The target is a response regulator receiver domain-containing protein from Nocardioides aurantiacus.

Target sequence: MQTTAAMPTVEPSVGSRTVLIVDDVEESRDLLMWQLERDSQLHVIGQAADGQEAVARAAELQPDLVVLDLNMPRRDGLTTIPQLYNVAPRTRVVVLTSYNSQEALHAAADLGAVKCLLKGMRRADLLSALHRALGLAD

Starting binder sequence: HLSPEERREIQRPRDVDRILKVSMKAGRLYKQGKVSDEEFAAYMEVQDEAWGVEDPEGLIKRLERIYQEFVDAN

Computed backbone of the complex, before any changes:
Amino acid sequence: MQTTAAMPTVEPSVGSRTVLIVDDVEESRDLLMWQLERDSQLHVIGQAADGQEAVARAAELQPDLVVLDLNMPRRDGLTTIPQLYNVAPRTRVVVLTSYNSQEALHAAADLGAVKCLLKGMRRADLLSALHRALGLAD
Amino acid sequence: HLSPEERREIQRPRDVDRILKVSMKAGRLYKQGKVSDEEFAAYMEVQDEAWGVEDPEGLIKRLERIYQEFVDAN
């Protein structure tokens, strides 16, 4: 009687989602990195300093989430949103930006941003919003 | 003359900008290894509290003092 018990395969931790951070200010990206690194459900796999770089990185990395600042030079953050969906159709775009006009926020939502959030918001609120944007339980 | 609500609407973006600016400066020192993990986590708890209150002036000044203490220690 052959009894080869299958060893339980230890699966890599599943449920973490990959994140691309897009913001032209290095210090803003660093603060966001700090806030997200302490969350086991999010894993930052790249950063970009402008919309053109963001599209290139999204095409390469296929992130689950792009956290995008709207106020970037050279390229309007709003025009980056549809380009991101073109190259990474499974991603979700969340806008995280400085205080902005209702018109800009509505435009971002119309272009497909699933949530618009403010820089500097409480870490717990930020993480909750990002988890919801990704459909994560908790 | 502005109502209290109108004054808060005008002041809130300025307060948020102040919080963000000092926090970016503190974060730079942290990235440079000049501030410990524990010290920066404590700083960020105050930053989160300042975000959560209606009139954060005292907490913003606290953040600025903590940042200056980081500078002075290096």

All structures and binding effects here, however plausible, are computed rather than measured.

Design 1 introduces p.Met24Lys, p.Phe40Leu and p.Asp48Val into the starting binder, the initial template. The predicted verdict for binding is severe impairment, with no reliable placement on the target. In the template, Met24 of the binder's first helix lies against target Glu27 and Ser28. On its second helix, Phe40 covers target Leu31 and Trp34, while Asp48 rests on target Arg122 and hydrogen-bonds to the Arg123 backbone. Valine's side chain cannot make that bond, but any of the substitutions could be responsible.

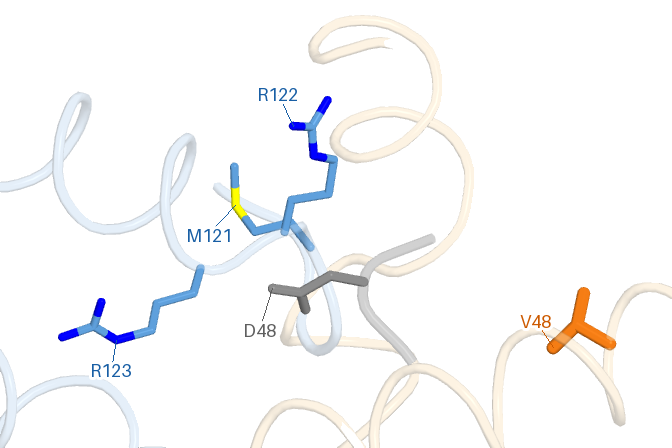
The p.Asp48Val variant laid onto the template's pose near target Met121, Arg122 and Arg123, with the old side chain gray, the new one orange and target residues blue. Throughout, dashed lines are the polar contacts of just the one model drawn; the text counts only contacts that most of the models share.

Design 2 carries p.Lys31Glu and p.Gly52Met. It is predicted to associate far less readily than the template, and its position is uncertain. Binder Lys31 forms salt bridges with Glu26 and Asp30 on a target helix, so glutamate would plausibly turn attraction into repulsion. Methionine also adds bulk where binder Gly52 only grazes target Arg122.

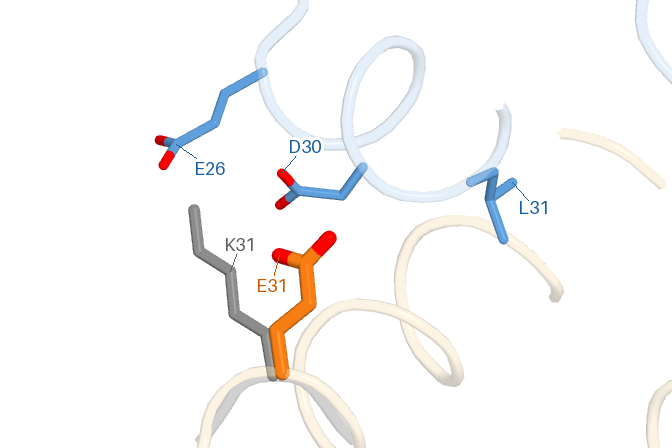
The p.Lys31Glu variant laid onto the template's pose beside target Glu26, Asp30 and Leu31.

With p.Arg28His, p.Ala41Pro and p.Asp48Asn, design 3 is expected to bind much less tightly. No dependable pose emerges. Histidine replaces an arginine that pairs with target Glu27, and asparagine removes the negative charge beside target Arg122. Proline, at the edge of target Trp34, may distort the binder's second helix. These effects cannot be separated.

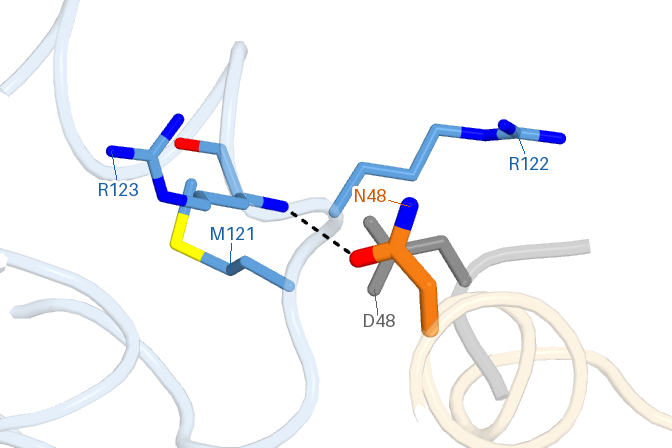
The p.Asp48Asn substitution near target Met121, Arg122 and Arg123.

If p.Ser23Leu and p.Asp48Lys are introduced, as in design 4, the computed result is a large impairment. The model cannot settle on a binding arrangement. Binder Ser23 only brushes target Leu31, and leucine may need more room than is available. Lysine brings a positive charge toward target Arg122 and Arg123 and cannot accept aspartate's backbone hydrogen bond.

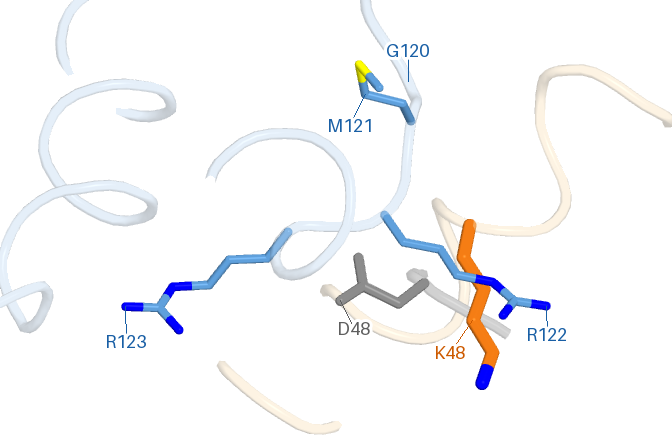
The p.Asp48Lys substitution beside target residues Gly120 to Arg123.

Design 5 combines p.Phe40Gly, p.Asp48Ser and p.Gly52Arg. Its modelled association is far poorer than the template's, with no trustworthy pose. Glycine removes the ring covering target Leu31 and Trp34 and tends to loosen helices. The other substitutions remove a negative charge and add a positive one near target Arg122, probably a poor match for this basic patch.

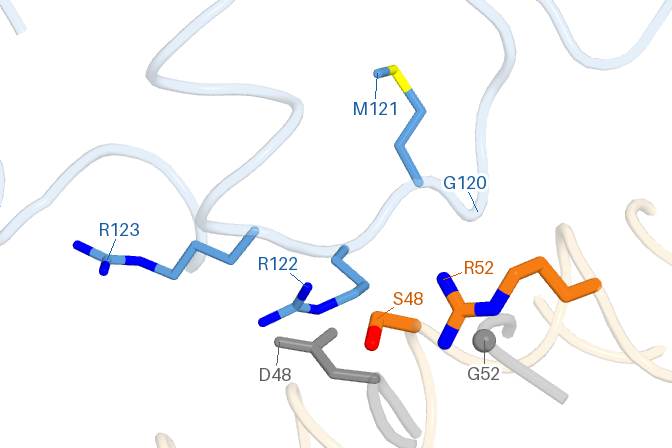
The p.Asp48Ser and p.Gly52Arg substitutions beside target residues Gly120 to Arg123.

With p.Phe40Asp and p.Asp48Glu, design 6 is expected to bind far more weakly. Its placement is unresolved. Aspartate puts a charge where phenylalanine meets a hydrophobic surface, while glutamate keeps the charge at binder position 48 but extends its reach. The bond to the target Arg123 backbone may need aspartate's exact length, although Asp48 is never replaced alone.

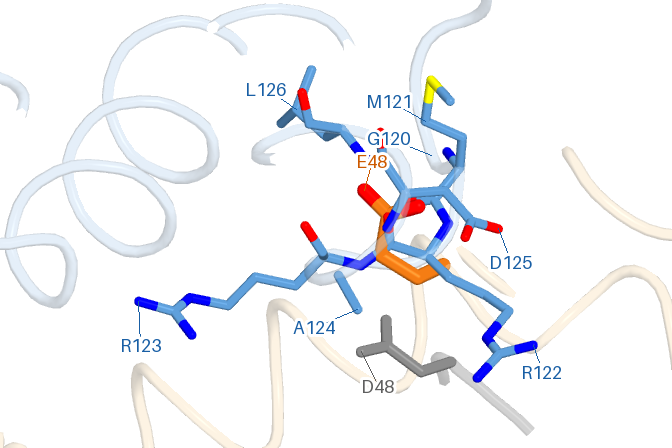
The p.Asp48Glu variant laid onto the template's pose near target residues Gly120 to Leu126.

Design 7 introduces p.Glu9Lys, p.Glu45Asp and p.Trp51Tyr. The predicted verdict for binding is improvement. Binder positions 9 and 45 make no lasting target contact before or after. Tyr51, on the second helix, keeps tryptophan's packing against the target loop at Gly120, Met121 and Arg122 but no longer reaches Leu118. Binder Pro13 also leaves target Tyr99, and binder Gln47 loses its hydrogen bond to the target Gly120 backbone. The smaller ring may suit the loop, but these losses do not explain the gain. This design becomes the template, with all three substitutions.

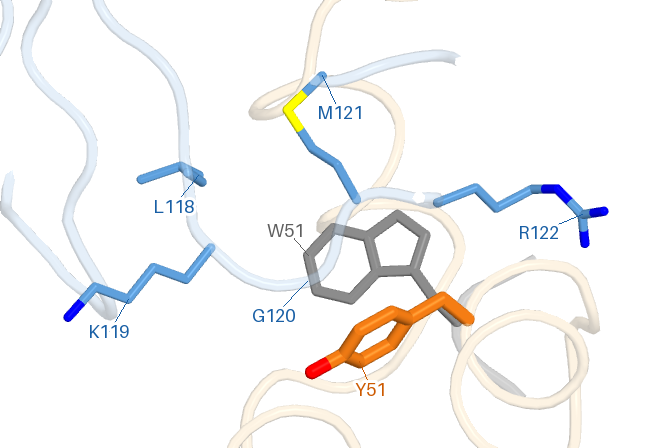
The p.Trp51Tyr substitution beside target residues Leu118 to Arg122.

Design 8 carries p.Ser23Thr and p.Ala41Val. It is predicted to associate far less readily than the template. Thr23 now rests against target Leu31, while Val41, like alanine, only skims target Trp34. The binder shifts, regaining the Pro13 and Gln47 contacts but pulling its Met24 off target Leu31. Both new side chains branch close to the backbone, which may crowd the interface or strain the binder's helices.

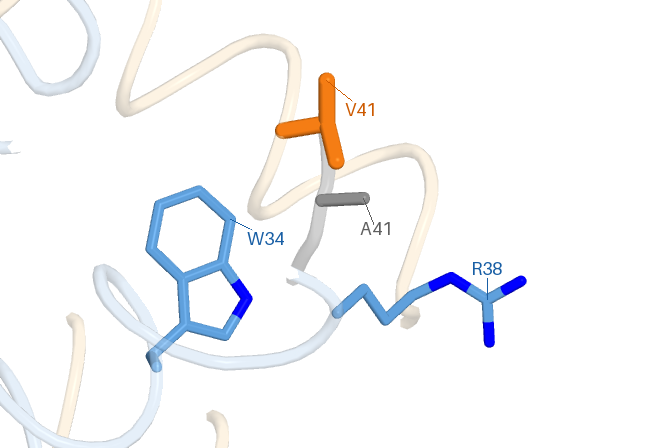
The p.Ala41Val substitution near target Trp34 and Arg38.

With p.Met24Ile and p.Tyr51Trp, design 9 is expected to bind much less tightly, and no credible pose remains. In the template, Met24 spans target Glu27, Ser28 and Leu31, a fit that stiffer, branched isoleucine may be unable to copy. The starting binder docks with Trp51 against the target loop, so suspicion falls more on isoleucine, without proof.

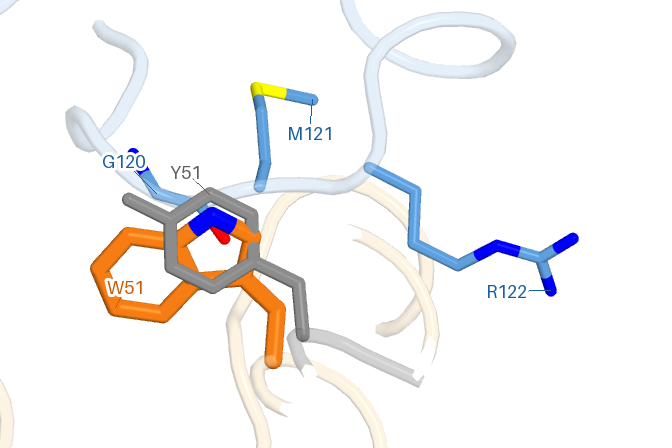
The p.Tyr51Trp substitution beside target Gly120, Met121 and Arg122.

If p.Met24Glu, p.Arg28Leu and p.Glu49Tyr are introduced, as in design 10, the predicted result is severe impairment. The binder has no well-defined position. Glutamate replaces methionine's nonpolar packing with a negative charge near target Glu27, and leucine removes the arginine paired with that same residue. Binder Glu49 has no persistent target contact to lose. The mismatch at position 24 is a plausible contributor.

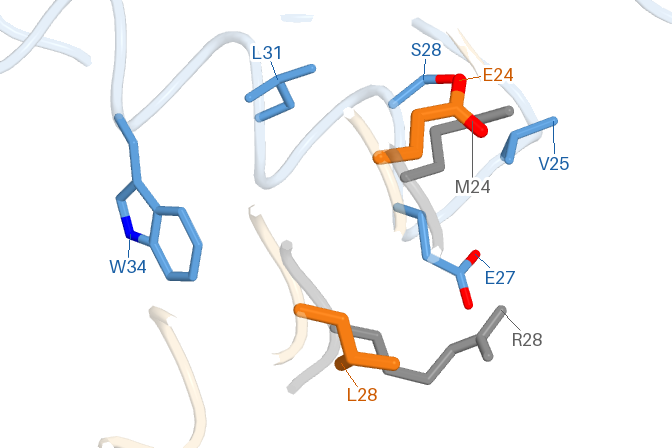
The p.Met24Glu and p.Arg28Leu substitutions near target Glu27, Ser28, Leu31 and Trp34.

Design 11 combines p.Arg7Lys and p.Tyr51Glu. In the model it associates less readily than the template. Binder Arg7 forms a salt bridge with target Asp125 that lysine does not keep, and Glu51 loses tyrosine's contacts with the target loop. In the shifted pose, binder Gln11 engages target Arg122 and Pro13 returns to target Tyr99, but Met24 leaves target Leu31. The loop appears to prefer a ring at position 51 to a charge complementary to Arg122.

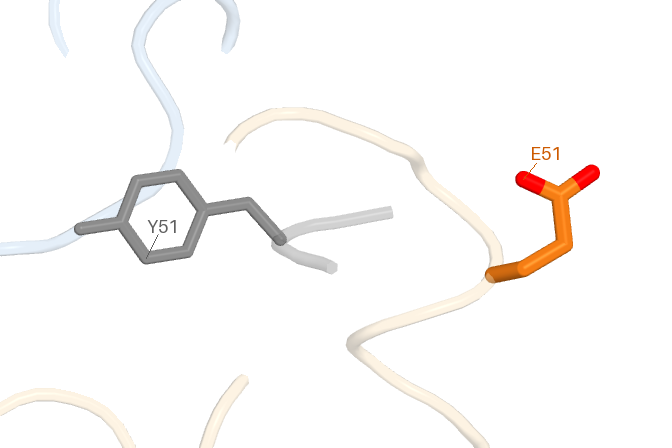
The p.Tyr51Glu substitution with the old binder laid onto the new pose, where no target residue is near enough to draw.

With p.Arg8Ile, p.Leu20Val and p.Tyr30Ile, all on the first helix, design 12 is expected to bind far less tightly. The new residues still touch target Leu118, Lys119 and Trp34, respectively, but Ile8 lacks arginine's hydrogen bond to the Lys119 backbone. The pose moves: binder Asp37 hydrogen-bonds to target Trp34 and Phe40 reaches target Leu31, while both Met24 and Met44 lose Leu31. Shorter, branched side chains seem to keep their neighbours without preserving the overall fit.

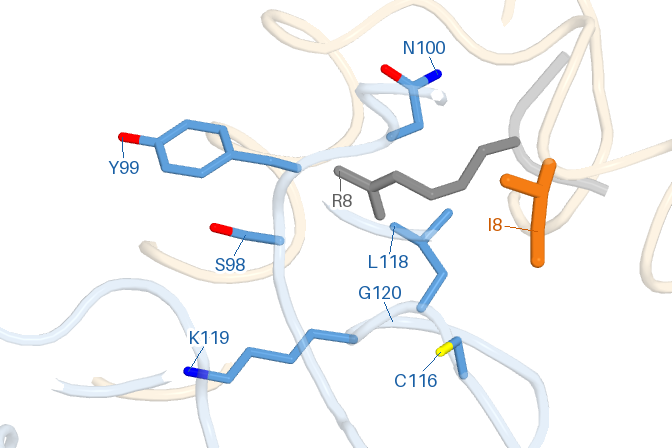
The p.Arg8Ile substitution near target Tyr99, Leu118, Lys119 and Gly120.

Design 13 introduces p.Pro4Val and p.Met24Leu. The computed verdict for binding is a large impairment. Valine loses proline's faint contact with target Met121. Leu24 still meets target Glu27 and Leu31 but misses Ser28. Methionine's flexible, unbranched chain may fit this helix better, though such small contact changes hardly explain so large a drop.

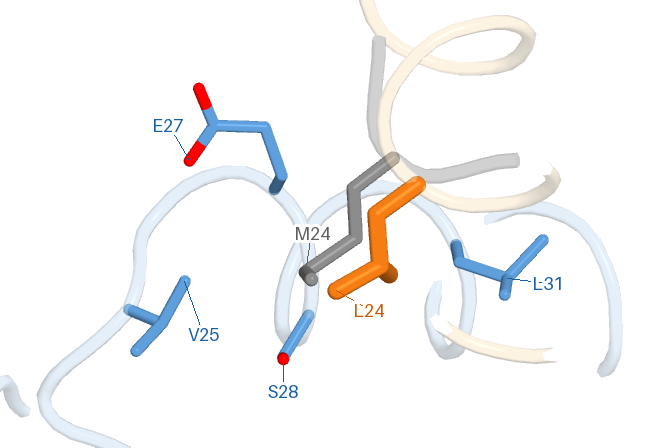
The p.Met24Leu substitution beside target Val25, Glu27, Ser28 and Leu31.

Design 14 carries p.Pro4Met, p.Arg7His and p.Lys31His. It is predicted to associate much less readily than the template. The binder repositions, with Met4 against target Leu105 and Cys116, and Leu2 against target Ala109. His7 lies on target Met121 instead of pairing with Asp125, and His31 only grazes target Glu26 and Asp30. Histidine is short and mostly neutral, and the new hydrophobic contacts apparently cannot offset the lost salt bridges.

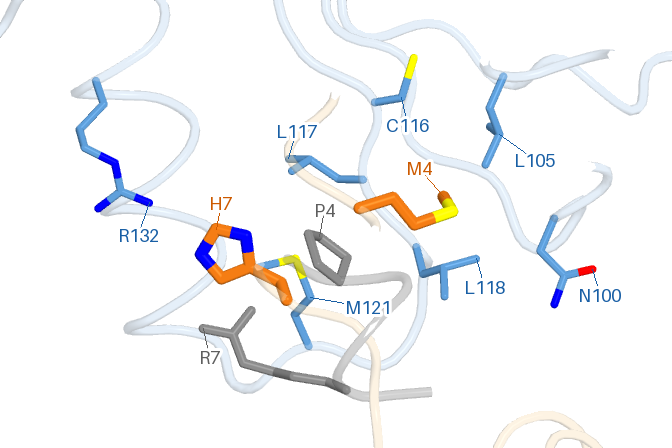
The p.Pro4Met and p.Arg7His substitutions with the old binder laid onto the new pose, near target Leu105, Cys116 and Met121.

With p.Arg28Ser and p.Lys61Glu, design 15 is expected to bind more tightly. Serine gives up the salt bridge to target Glu27 and scarcely touches it, so that bridge appears dispensable. Position 61, on the binder's third helix, has no stable target contact either way. Elsewhere, binder Arg12 gains a hydrogen bond to the target Gly120 backbone, and binder Val16 settles against Gly120. Closer seating on this loop may explain the gain, though neither substitution is tested alone. Both are carried into the new template.

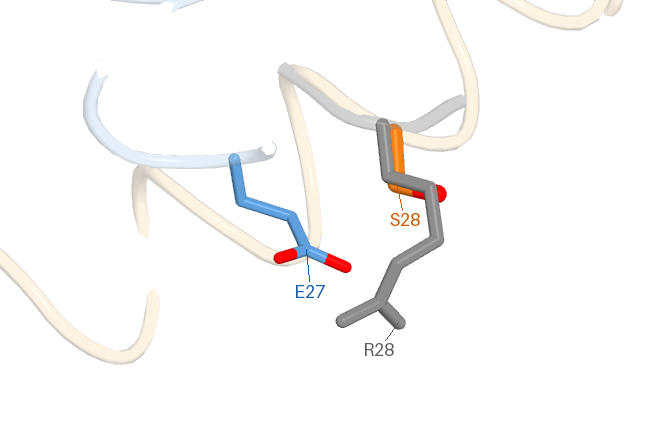
The p.Arg28Ser substitution beside target Glu27.

If p.Arg12Lys, p.Tyr30Leu and p.Phe40His are introduced, as in design 16, the predicted verdict is impairment. Lys12 keeps neither arginine's packing on target Tyr99 nor its bond to Gly120. Leu30 and His40 stay on target Trp34, with His40 also hydrogen-bonding to its backbone and touching target Arg38. The pose shifts, bringing binder Pro4 onto target Asp125 and binder Arg7 against the like-charged target Arg122, while binder Asp48 loses its salt bridge to Arg122. The disruption along the loop probably outweighs the added contacts.

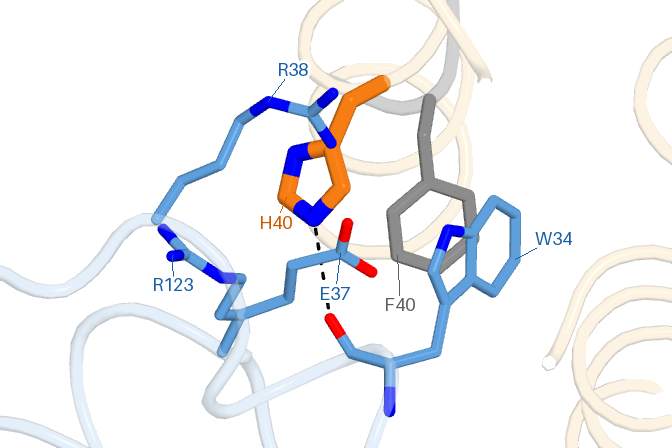
The p.Phe40His substitution with the old binder laid onto the new pose, near target Trp34, Glu37 and Arg38.

Design 15 is the best overall, carrying p.Glu9Lys, p.Arg28Ser, p.Glu45Asp, p.Trp51Tyr and p.Lys61Glu. It is predicted to bind far better than the starting binder, with a confidently modelled interface.

Its sequence: HLSPEERRKIQRPRDVDRILKVSMKAGSLYKQGKVSDEEFAAYMDVQDEAYGVEDPEGLIERLERIYQEFVDAN

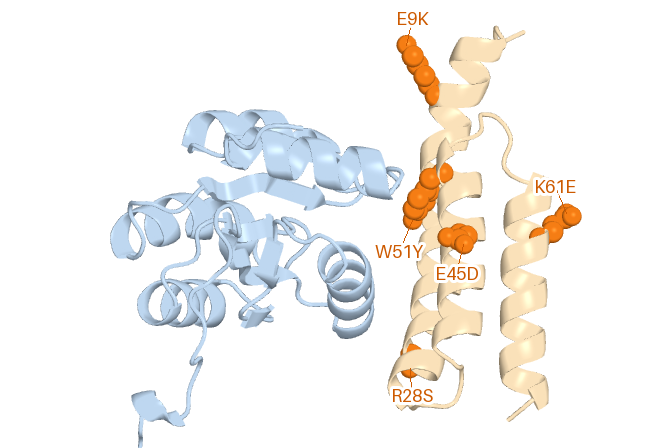
The whole final complex, with the target pale blue, the binder pale orange and side chains that differ from the start as orange spheres.

Against the target's helix, the predictions favor flexible, unbranched methionines at binder positions 24 and 44 to cover Leu31, with aromatic Tyr30 and Phe40 around target Trp34. They favor small residues at binder positions 23, 28 and 41, and a long, positive Lys31 facing target Glu26 and Asp30.

Along the target's loops, they favor binder Arg12, Pro13 and Val16 against Tyr99, with Arg12 also bonding to the Gly120 backbone, and binder Leu20 against Lys119. A tyrosine ring at position 51 suits target Gly120 to Arg122, and a short, acidic Asp48 suits target Arg122 and the Arg123 backbone.

The predictions disfavor charge or branching at binder position 24, losing the ring at 40 or 51, replacing Asp48 or Lys31, and trading away the arginines at 7, 8 and 12. Because every design changes several residues together, these preferences are inferences, and added contacts alone do not ensure better predicted binding.